Engineer: The target is a TrkA-C domain-containing protein from Prevotellaceae, and the binder is a nanobody.

Target: MSSSWFIVLGEMSVLFICLYWYLQHNHERKFAVVIEHDSIEGLTLGKVEELISRRFVVREIRLADSSNCIVHPDDDTVLHHGDHLLIQARPHEIEPIIAFLGQRENTTK

Starting nanobody: QVQLVETGGGLVQAGGSLRLSCAASGNTSGIVITGWFRQAPGKQRELVAAIFRGGSTGYADSVKGRFTISRDNTKGSVYLQMNSLKPEDTAVYYCAAVKRESYYDATRYWGRGTQVTVSS

Structure prediction before any mutation:
């Protein structure tokens, strides 16, 4: 195998590693967040997005006062203290959401 | 209506510190959240830290351990102590306040912003 082929293979490996890290860093993931601030009580999902200047996707809300959940909640869904939100976002996009809403919980549930 | 004025921005070397101040005036009763947003050129404005009426705080992960938000209850001023500053902290920093209008509604007020520049 010529040295030219060895250099080409090396360059392709670096590109794949960079692409892999780029895709992993920017891939949307699911995060669970618990509403921990009473000041948020009663606001809708749409109002929260407006207040933090960030739209984000909520997959489901597990209600604090029942065993029920809301799948694919719309922007008119009212949030309550203790609700568990399953949010789909890129890892770096979750930071403002956590800062405003509350504590990230383990995604196992 | 609420007016917010930021002070304390400027130029600082990496590793340095700055303290931002936000003073609120006007009809400030009903403010339940005060916080700091930042916007770097070409990026979306993002929430950095918030302090809630009950005294609890929230931080973006990128600033935890380096930034501290606090409130002077006698003056009603809110501060952002920024330590261990990095060039990536360079942005315009905006104070924002959230005032509850009713159980279902709140209004957000913005300050004019203060530039923070961190040189290497």
């Amino acid at each position: 195998m010529s040295s030219s082929w060895f250099i080409v293979l090396g360059e392709m490996s670096v590109l794949f590693i960079c692409l892999y890290w780029y895709l992993q860093h920017n891939h949307e993931r699911k995060f669970a967040v618990v509403i921990e601030h009473d000041s948020i009580e009663g606001l809708t999902l749409g109002k929260v997005e407006e207040l933090i200047s960030r739209r984000f996707v909520v997959r489901e809300i597990r209600l604090a006062d029942s065993s029920n959940c809301i799948v694919h909640p719309d922007d008119d869904t009212v949030l309550h203290h203790g609700d568990h939100l399953l949010i789909q976002a890129r890892p770096h996009e979750i930071e403002p959401i956590i800062a405003f809403l509350g504590q990230r919980e383990n995604t196992t549930k | 209506q609420v007016q917010l004025v930021e002070t304390g921005g400027g130029l600082v070397q990496a590793g340095g510190s700055l303290r931002l101040s936000c003073a609120a005036s006007g009809n400030t009763s009903g403010i339940v959240i005060t916080g700091w947003f930042r916007q770097a050129p070409g990026k979306q404005r993002e929430l950095v830290a918030a302090i809630f009426r009950g005294g609890s705080t929230g931080y973006a992960d990128s600033v935890k351990g380096r930034f501290t938000i606090s409130r002077d209850n006698t003056k009603g001023s809110v501060y952002l102590q920024m330590n261990s500053l990095k060039p990536e902290d360079t942005a315009v920093y905006y104070c924002a306040a959230v005032k509850r209008e009713s159980y279902y509604d709140a209004t957000r007020y913005w300050g004019r912003g203060t530039q923070v520049t961190v040189s290497s």

Where is the site?

Analyst: Every structure and outcome here is a computed prediction, with no binding measured. The site is mostly helical, including target S39, K47, L51 and F100, with loop residues such as H37, E41 and G42. The nanobody meets it with all three CDR loops and some framework. Numbering is sequential along each chain, not by an antibody scheme.

Engineer: Does R108→W sacrifice binding strength?

Analyst: Yes, predicted strength falls. In CDR3, the arginine lies against target L51 and hydrogen-bonds to S53 and the E50 and L51 backbone. Tryptophan probably cannot reproduce that network, and the variant has no reliable placement.

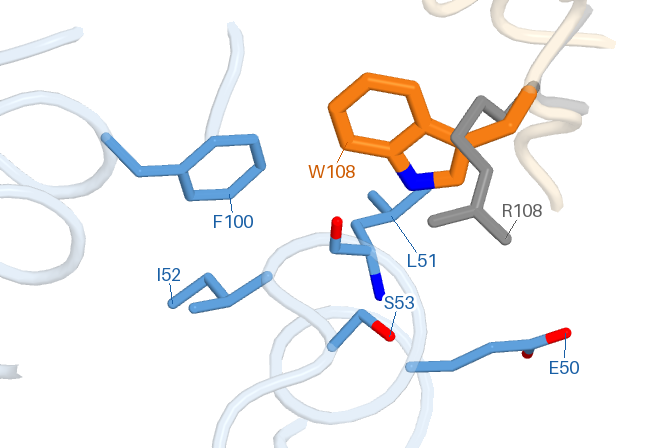
R108→W beside target E50, L51 and S53, with the old side chain gray, the new one orange and target residues blue. These views use one predicted model apiece and draw its polar contacts as dashes; the text goes by what most predictions agree on, which may be fewer bonds.

Engineer: Would ordering D105→Q/A106→G/R108→G give me a better binder?

Analyst: No, a far worse one is predicted, with its position uncertain. This removes the arginine's network and binder D105's salt bridge to target K47. Two glycines may also loosen CDR3, but the effects cannot be separated.

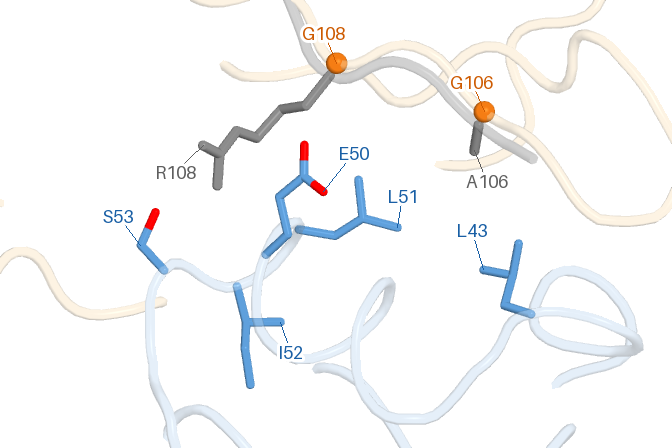
R108→G and A106→G overlaid on the earlier pose, near target L43, E50 and L51.

Engineer: How does Y103→D change affinity?

Analyst: It lowers predicted affinity. This CDR3 tyrosine hydrogen-bonds to target E41 and rests against E41 and G42. The variant docks unreliably, perhaps because aspartate puts a negative charge near that glutamate.

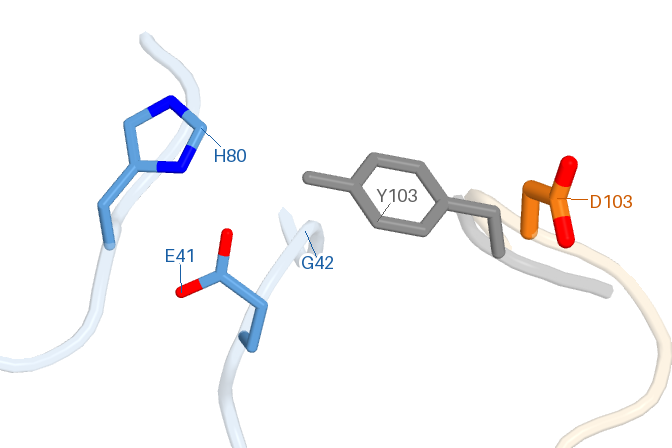
Y103→D beside target E41, G42 and H80.

Engineer: Does R100→T reduce the binder's hold?

Analyst: Yes, the modelled hold is reduced. Binder R100, in CDR3, hydrogen-bonds to the target backbone at S39 and E41 and leans on L43. Threonine is probably too short to do this, and no dependable pose emerges.

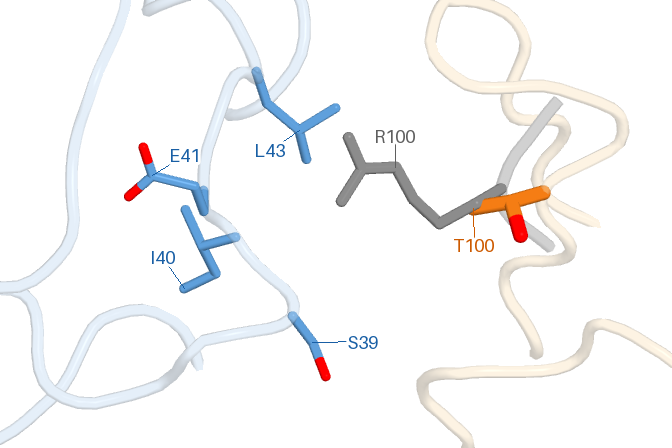
R100→T overlaid on the earlier pose, near target S39, E41 and L43.

Engineer: Predict which way Y104→H shifts affinity.

Analyst: Sharply upward in the prediction, making this the incumbent, our best design so far. The CDR3 tyrosine only grazes target G42, L43 and V78. Histidine hydrogen-bonds to the G42 backbone and sits against V78, suggesting that its smaller ring places a polar nitrogen well. Binder F52 also gains contact with target I40.

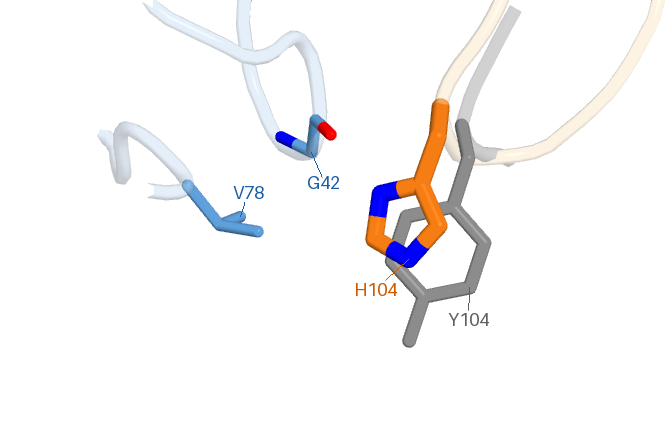
Y104→H beside target G42 and V78.

Engineer: With that histidine in place, does R100→T sacrifice strength?

Analyst: Yes, a great deal of predicted strength. Without the arginine that reaches target S39 and E41, placement is again uncertain. The histidine apparently cannot compensate.

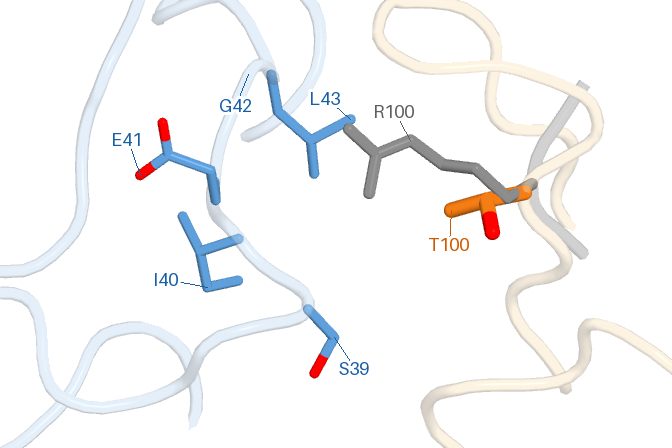
R100→T beside target S39, E41 and G42.

Engineer: Would A106→M give me a better binder?

Analyst: No, a worse one is expected. This CDR3 position keeps its backbone hydrogen bond to target K47 and gains contact with L43. However, binder R100 loses its own L43 contact, and binder D105 loses the K47 salt bridge. The added bulk may disturb its neighbours.

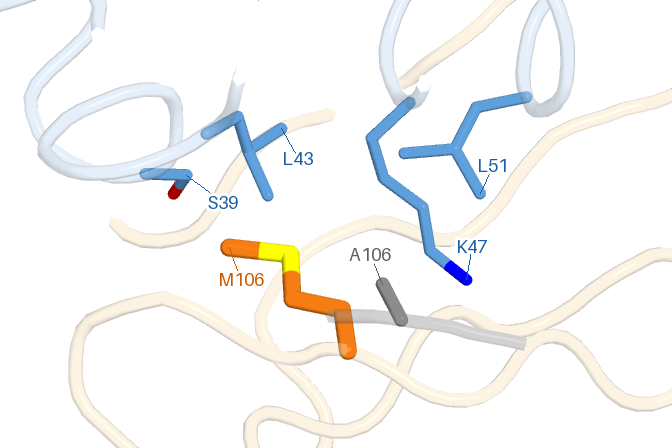
A106→M beside target L43, K47 and L51.

Engineer: What does H104→T do to affinity?

Analyst: It greatly lowers computed affinity. Threonine only brushes the target loop around G42 and V78, losing the backbone hydrogen bond and close packing. Being polar seems insufficient without histidine's reach and shape.

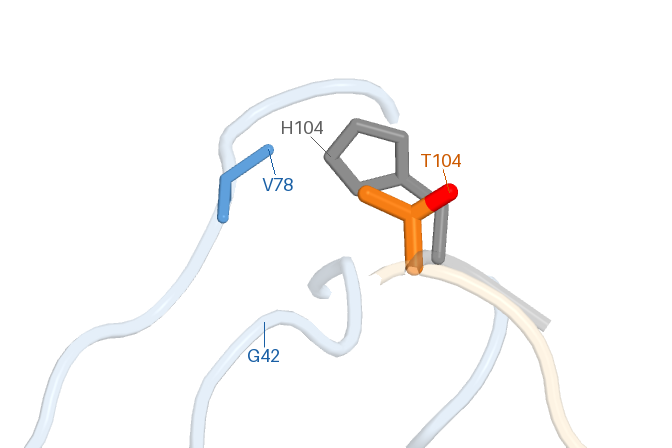
H104→T beside target G42 and V78.

Engineer: Does R100→Y loosen the hold?

Analyst: Yes, the predicted hold is far weaker, with no trustworthy pose. Tyrosine is large but lacks arginine's flexible reach and multiple hydrogen-bond donors, which probably suit the backbone of target S39 and E41.

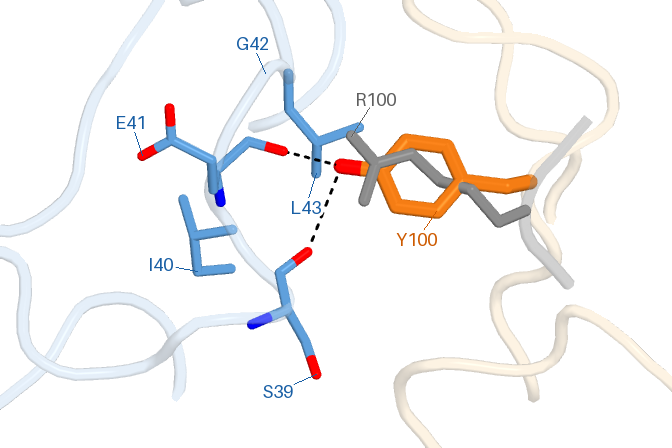
R100→Y beside target S39, E41 and L43.

Engineer: Which way does R53→S/V98→I/A106→M shift affinity?

Analyst: Upward; predicted affinity rises, and all three edits enter the incumbent. In CDR2, serine hydrogen-bonds to target S39, which the arginine hardly reaches. In CDR3, isoleucine keeps valine's contact with target L51 and adds F100. Methionine covers target L43 and L51, and this time the K47 salt bridge survives, though binder R100 again loses L43. Since A106→M alone hurts, its companions may either accommodate or outweigh it.

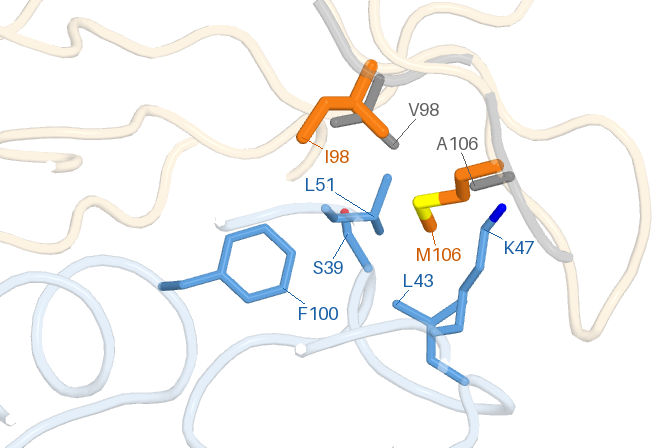
A106→M and V98→I beside target L43, L51 and F100.

Engineer: Does G58→W/D105→Y/R108→V sacrifice strength?

Analyst: Yes, the predicted loss is large, and the binding arrangement is unresolved. The side chains bonding to target K47 and the E50 to S53 stretch are gone, while a bulky ring replaces a CDR2 glycine near target H37 and A99. Any of these could contribute.

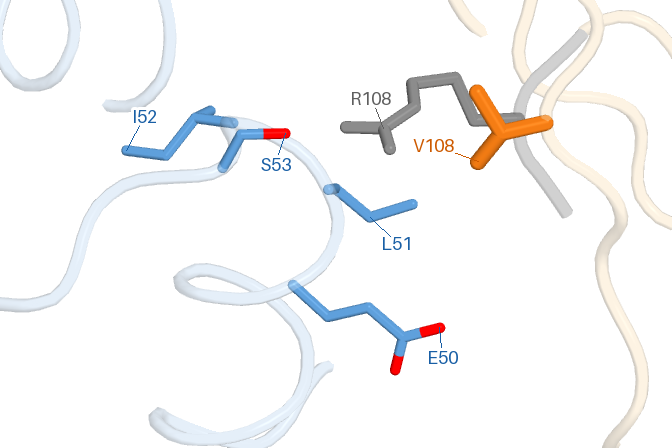
R108→V overlaid on the earlier pose, near target E50, L51 and S53.

Engineer: Would ordering A50→F improve on the incumbent?

Analyst: No, it is predicted to bind far worse. This CDR2 alanine lightly touches target A99. There may be no room for phenylalanine, though without a reliable pose a clash is only an inference.

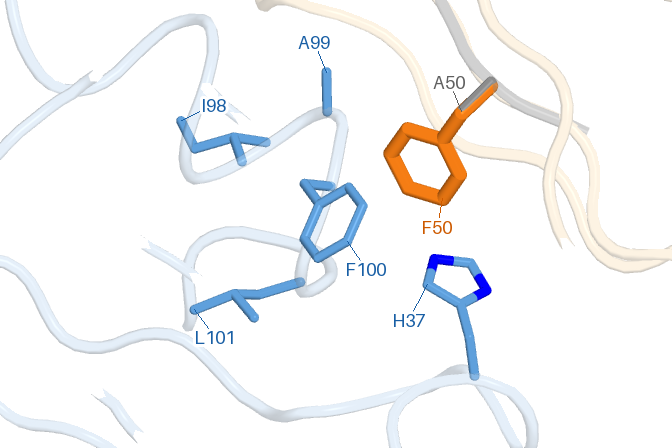
A50→F overlaid on the earlier pose, near target H37, A99 and F100.

Engineer: How does T57→H/G58→S/R100→K change affinity?

Analyst: Modelled affinity falls steeply, and docking becomes uncertain. Binder T57 and G58 only skim target H37. Lysine keeps arginine's charge but may miss its bonds to the target S39 and E41 backbone, although this trial does not isolate that edit.

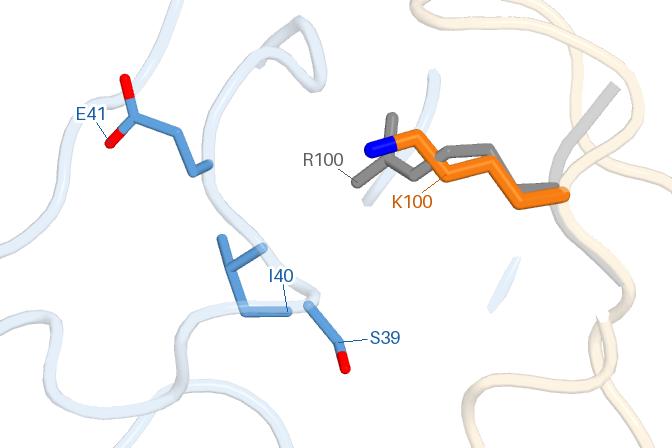
R100→K beside target S39, I40 and E41.

Engineer: Does F52→N/H104→M reduce the hold?

Analyst: Yes, severely in the prediction, leaving no credible pose. Binder F52, in CDR2, nestles against target H37, S39, I40 and F100. Asparagine gives up that aromatic surface, while methionine lacks histidine's hydrogen-bond donor for target G42. Either loss could matter.

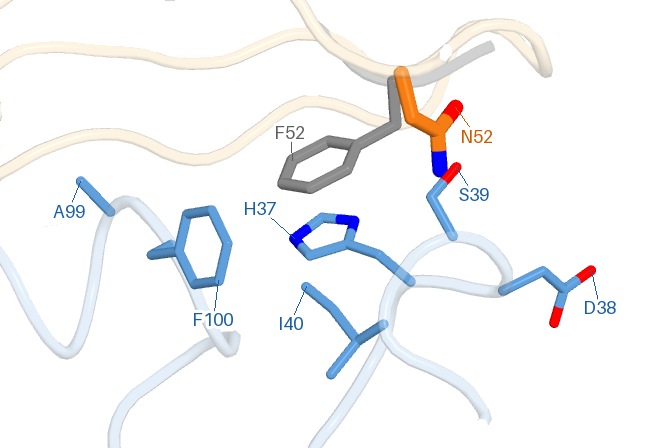
F52→N overlaid on the earlier pose, near target H37, I40 and F100.

Engineer: Predict the direction for G58→F.

Analyst: Downward; expected affinity drops a long way. The glycine makes only marginal contact with target H37 and A99. The variant cannot be placed reliably, but a ring may crowd that spot or strain the binder's backbone.

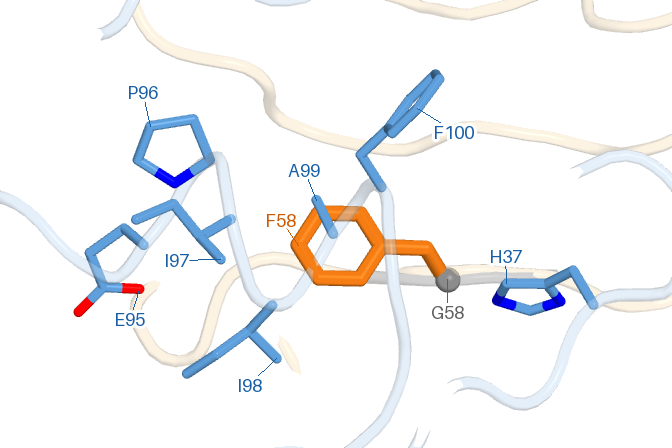
G58→F overlaid on the earlier pose, near target H37, P96 and A99.

Engineer: Does F52→D cost binding strength?

Analyst: Yes, the computed cost is large, and the pose is doubtful. Aspartate swaps a broad ring for a short, charged group, probably a poor match for nonpolar target I40 and F100.

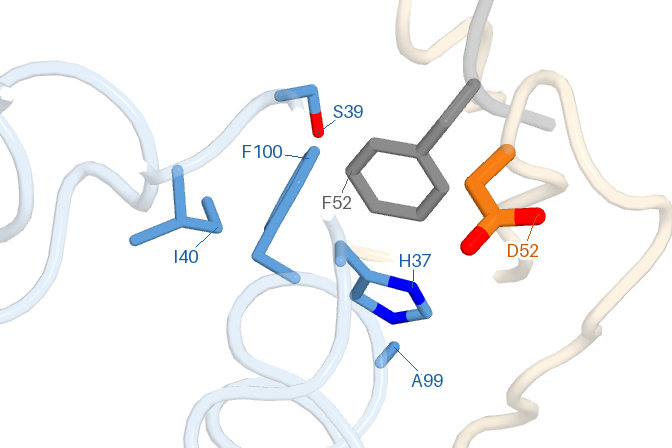
F52→D beside target H37, I40 and F100.

Engineer: Would H104→Y/R108→H give me a better binder?

Analyst: No, a far worse one is predicted, without a dependable placement. It reverses the edit that gains the bond to target G42 and removes the arginine reaching target E50, L51 and S53. Earlier trials suggest both positions matter.

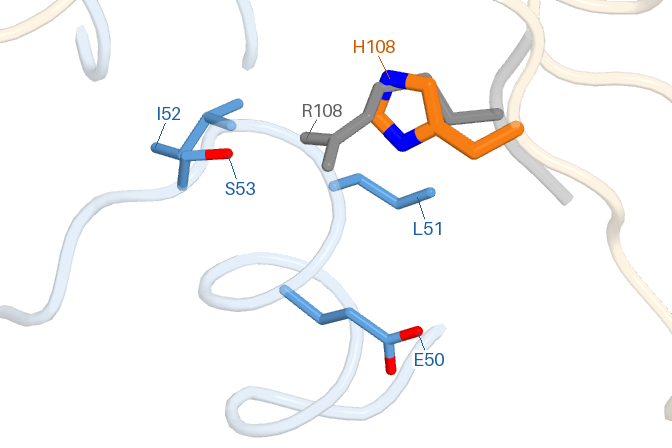
R108→H overlaid on the earlier pose, near target E50, L51 and S53.

Engineer: How does I98→F/Y103→R change affinity?

Analyst: It raises predicted affinity, and both edits are kept. Phenylalanine meets target L51 and F100, as isoleucine does. Arginine loses tyrosine's hydrogen bond to target E41 and merely grazes that loop, while binder M106 loses its backbone bond to target K47. These contacts do not explain the gain. Fuller nonpolar packing or attraction to E41 might, but neither edit is tested alone.

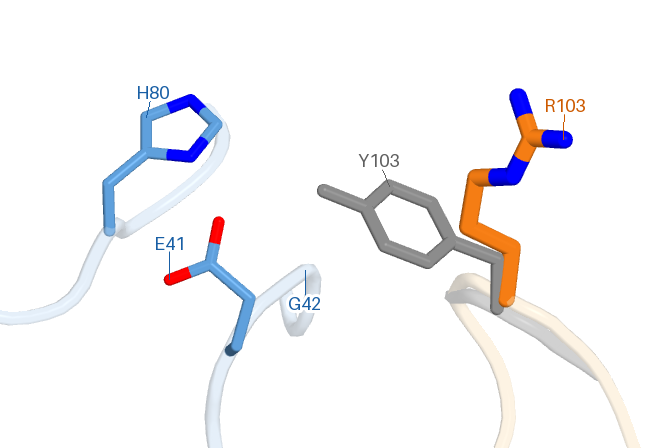
Y103→R beside target E41, G42 and H80.

Engineer: Which design is best overall?

Analyst: That incumbent, carrying R53→S/V98→F/Y103→R/Y104→H/A106→M. It is predicted to bind far better than the start, with a confidently modelled interface.

Final nanobody: QVQLVETGGGLVQAGGSLRLSCAASGNTSGIVITGWFRQAPGKQRELVAAIFSGGSTGYADSVKGRFTISRDNTKGSVYLQMNSLKPEDTAVYYCAAFKRESRHDMTRYWGRGTQVTVSS

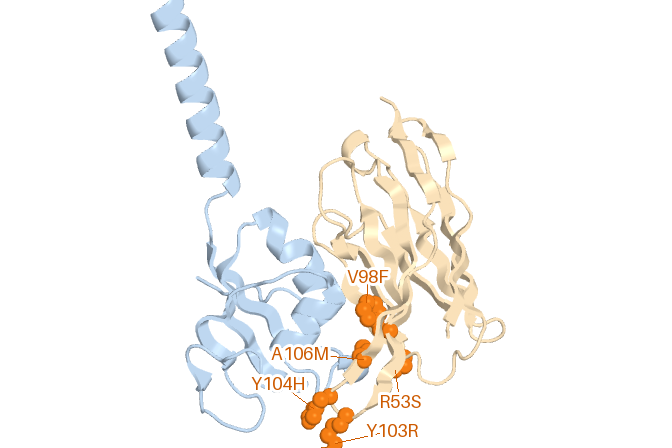
The whole final complex, with the target pale blue, the binder pale orange and side chains that differ from the start as orange spheres.

Engineer: What does this target want from a binder?

Analyst: The predictions favor side chains that hydrogen-bond to its backbone: binder R100 to target S39 and E41, binder H104 to G42, and binder R108 to E50 and L51. The histidine is the only gain traced to a single edit. Binder D105 supplies a negative partner for target K47, though it is never edited alone.

They also favor nonpolar cover for target L43, L51 and F100, from an aromatic at binder 52 together with F98 and M106. Those last two, like binder S53 and R103, are supported only in combination. The unedited CDR1 and framework extend the interface, with binder I33 and L47 on target F100 and binder F37 on target I52.

On the binder, the predictions argue against bulky rings at 50 and 58, aspartate at 52 or 103, and replacing R100, H104 or R108. A light contact need not mean spare room, and a new contact can cost its neighbours theirs.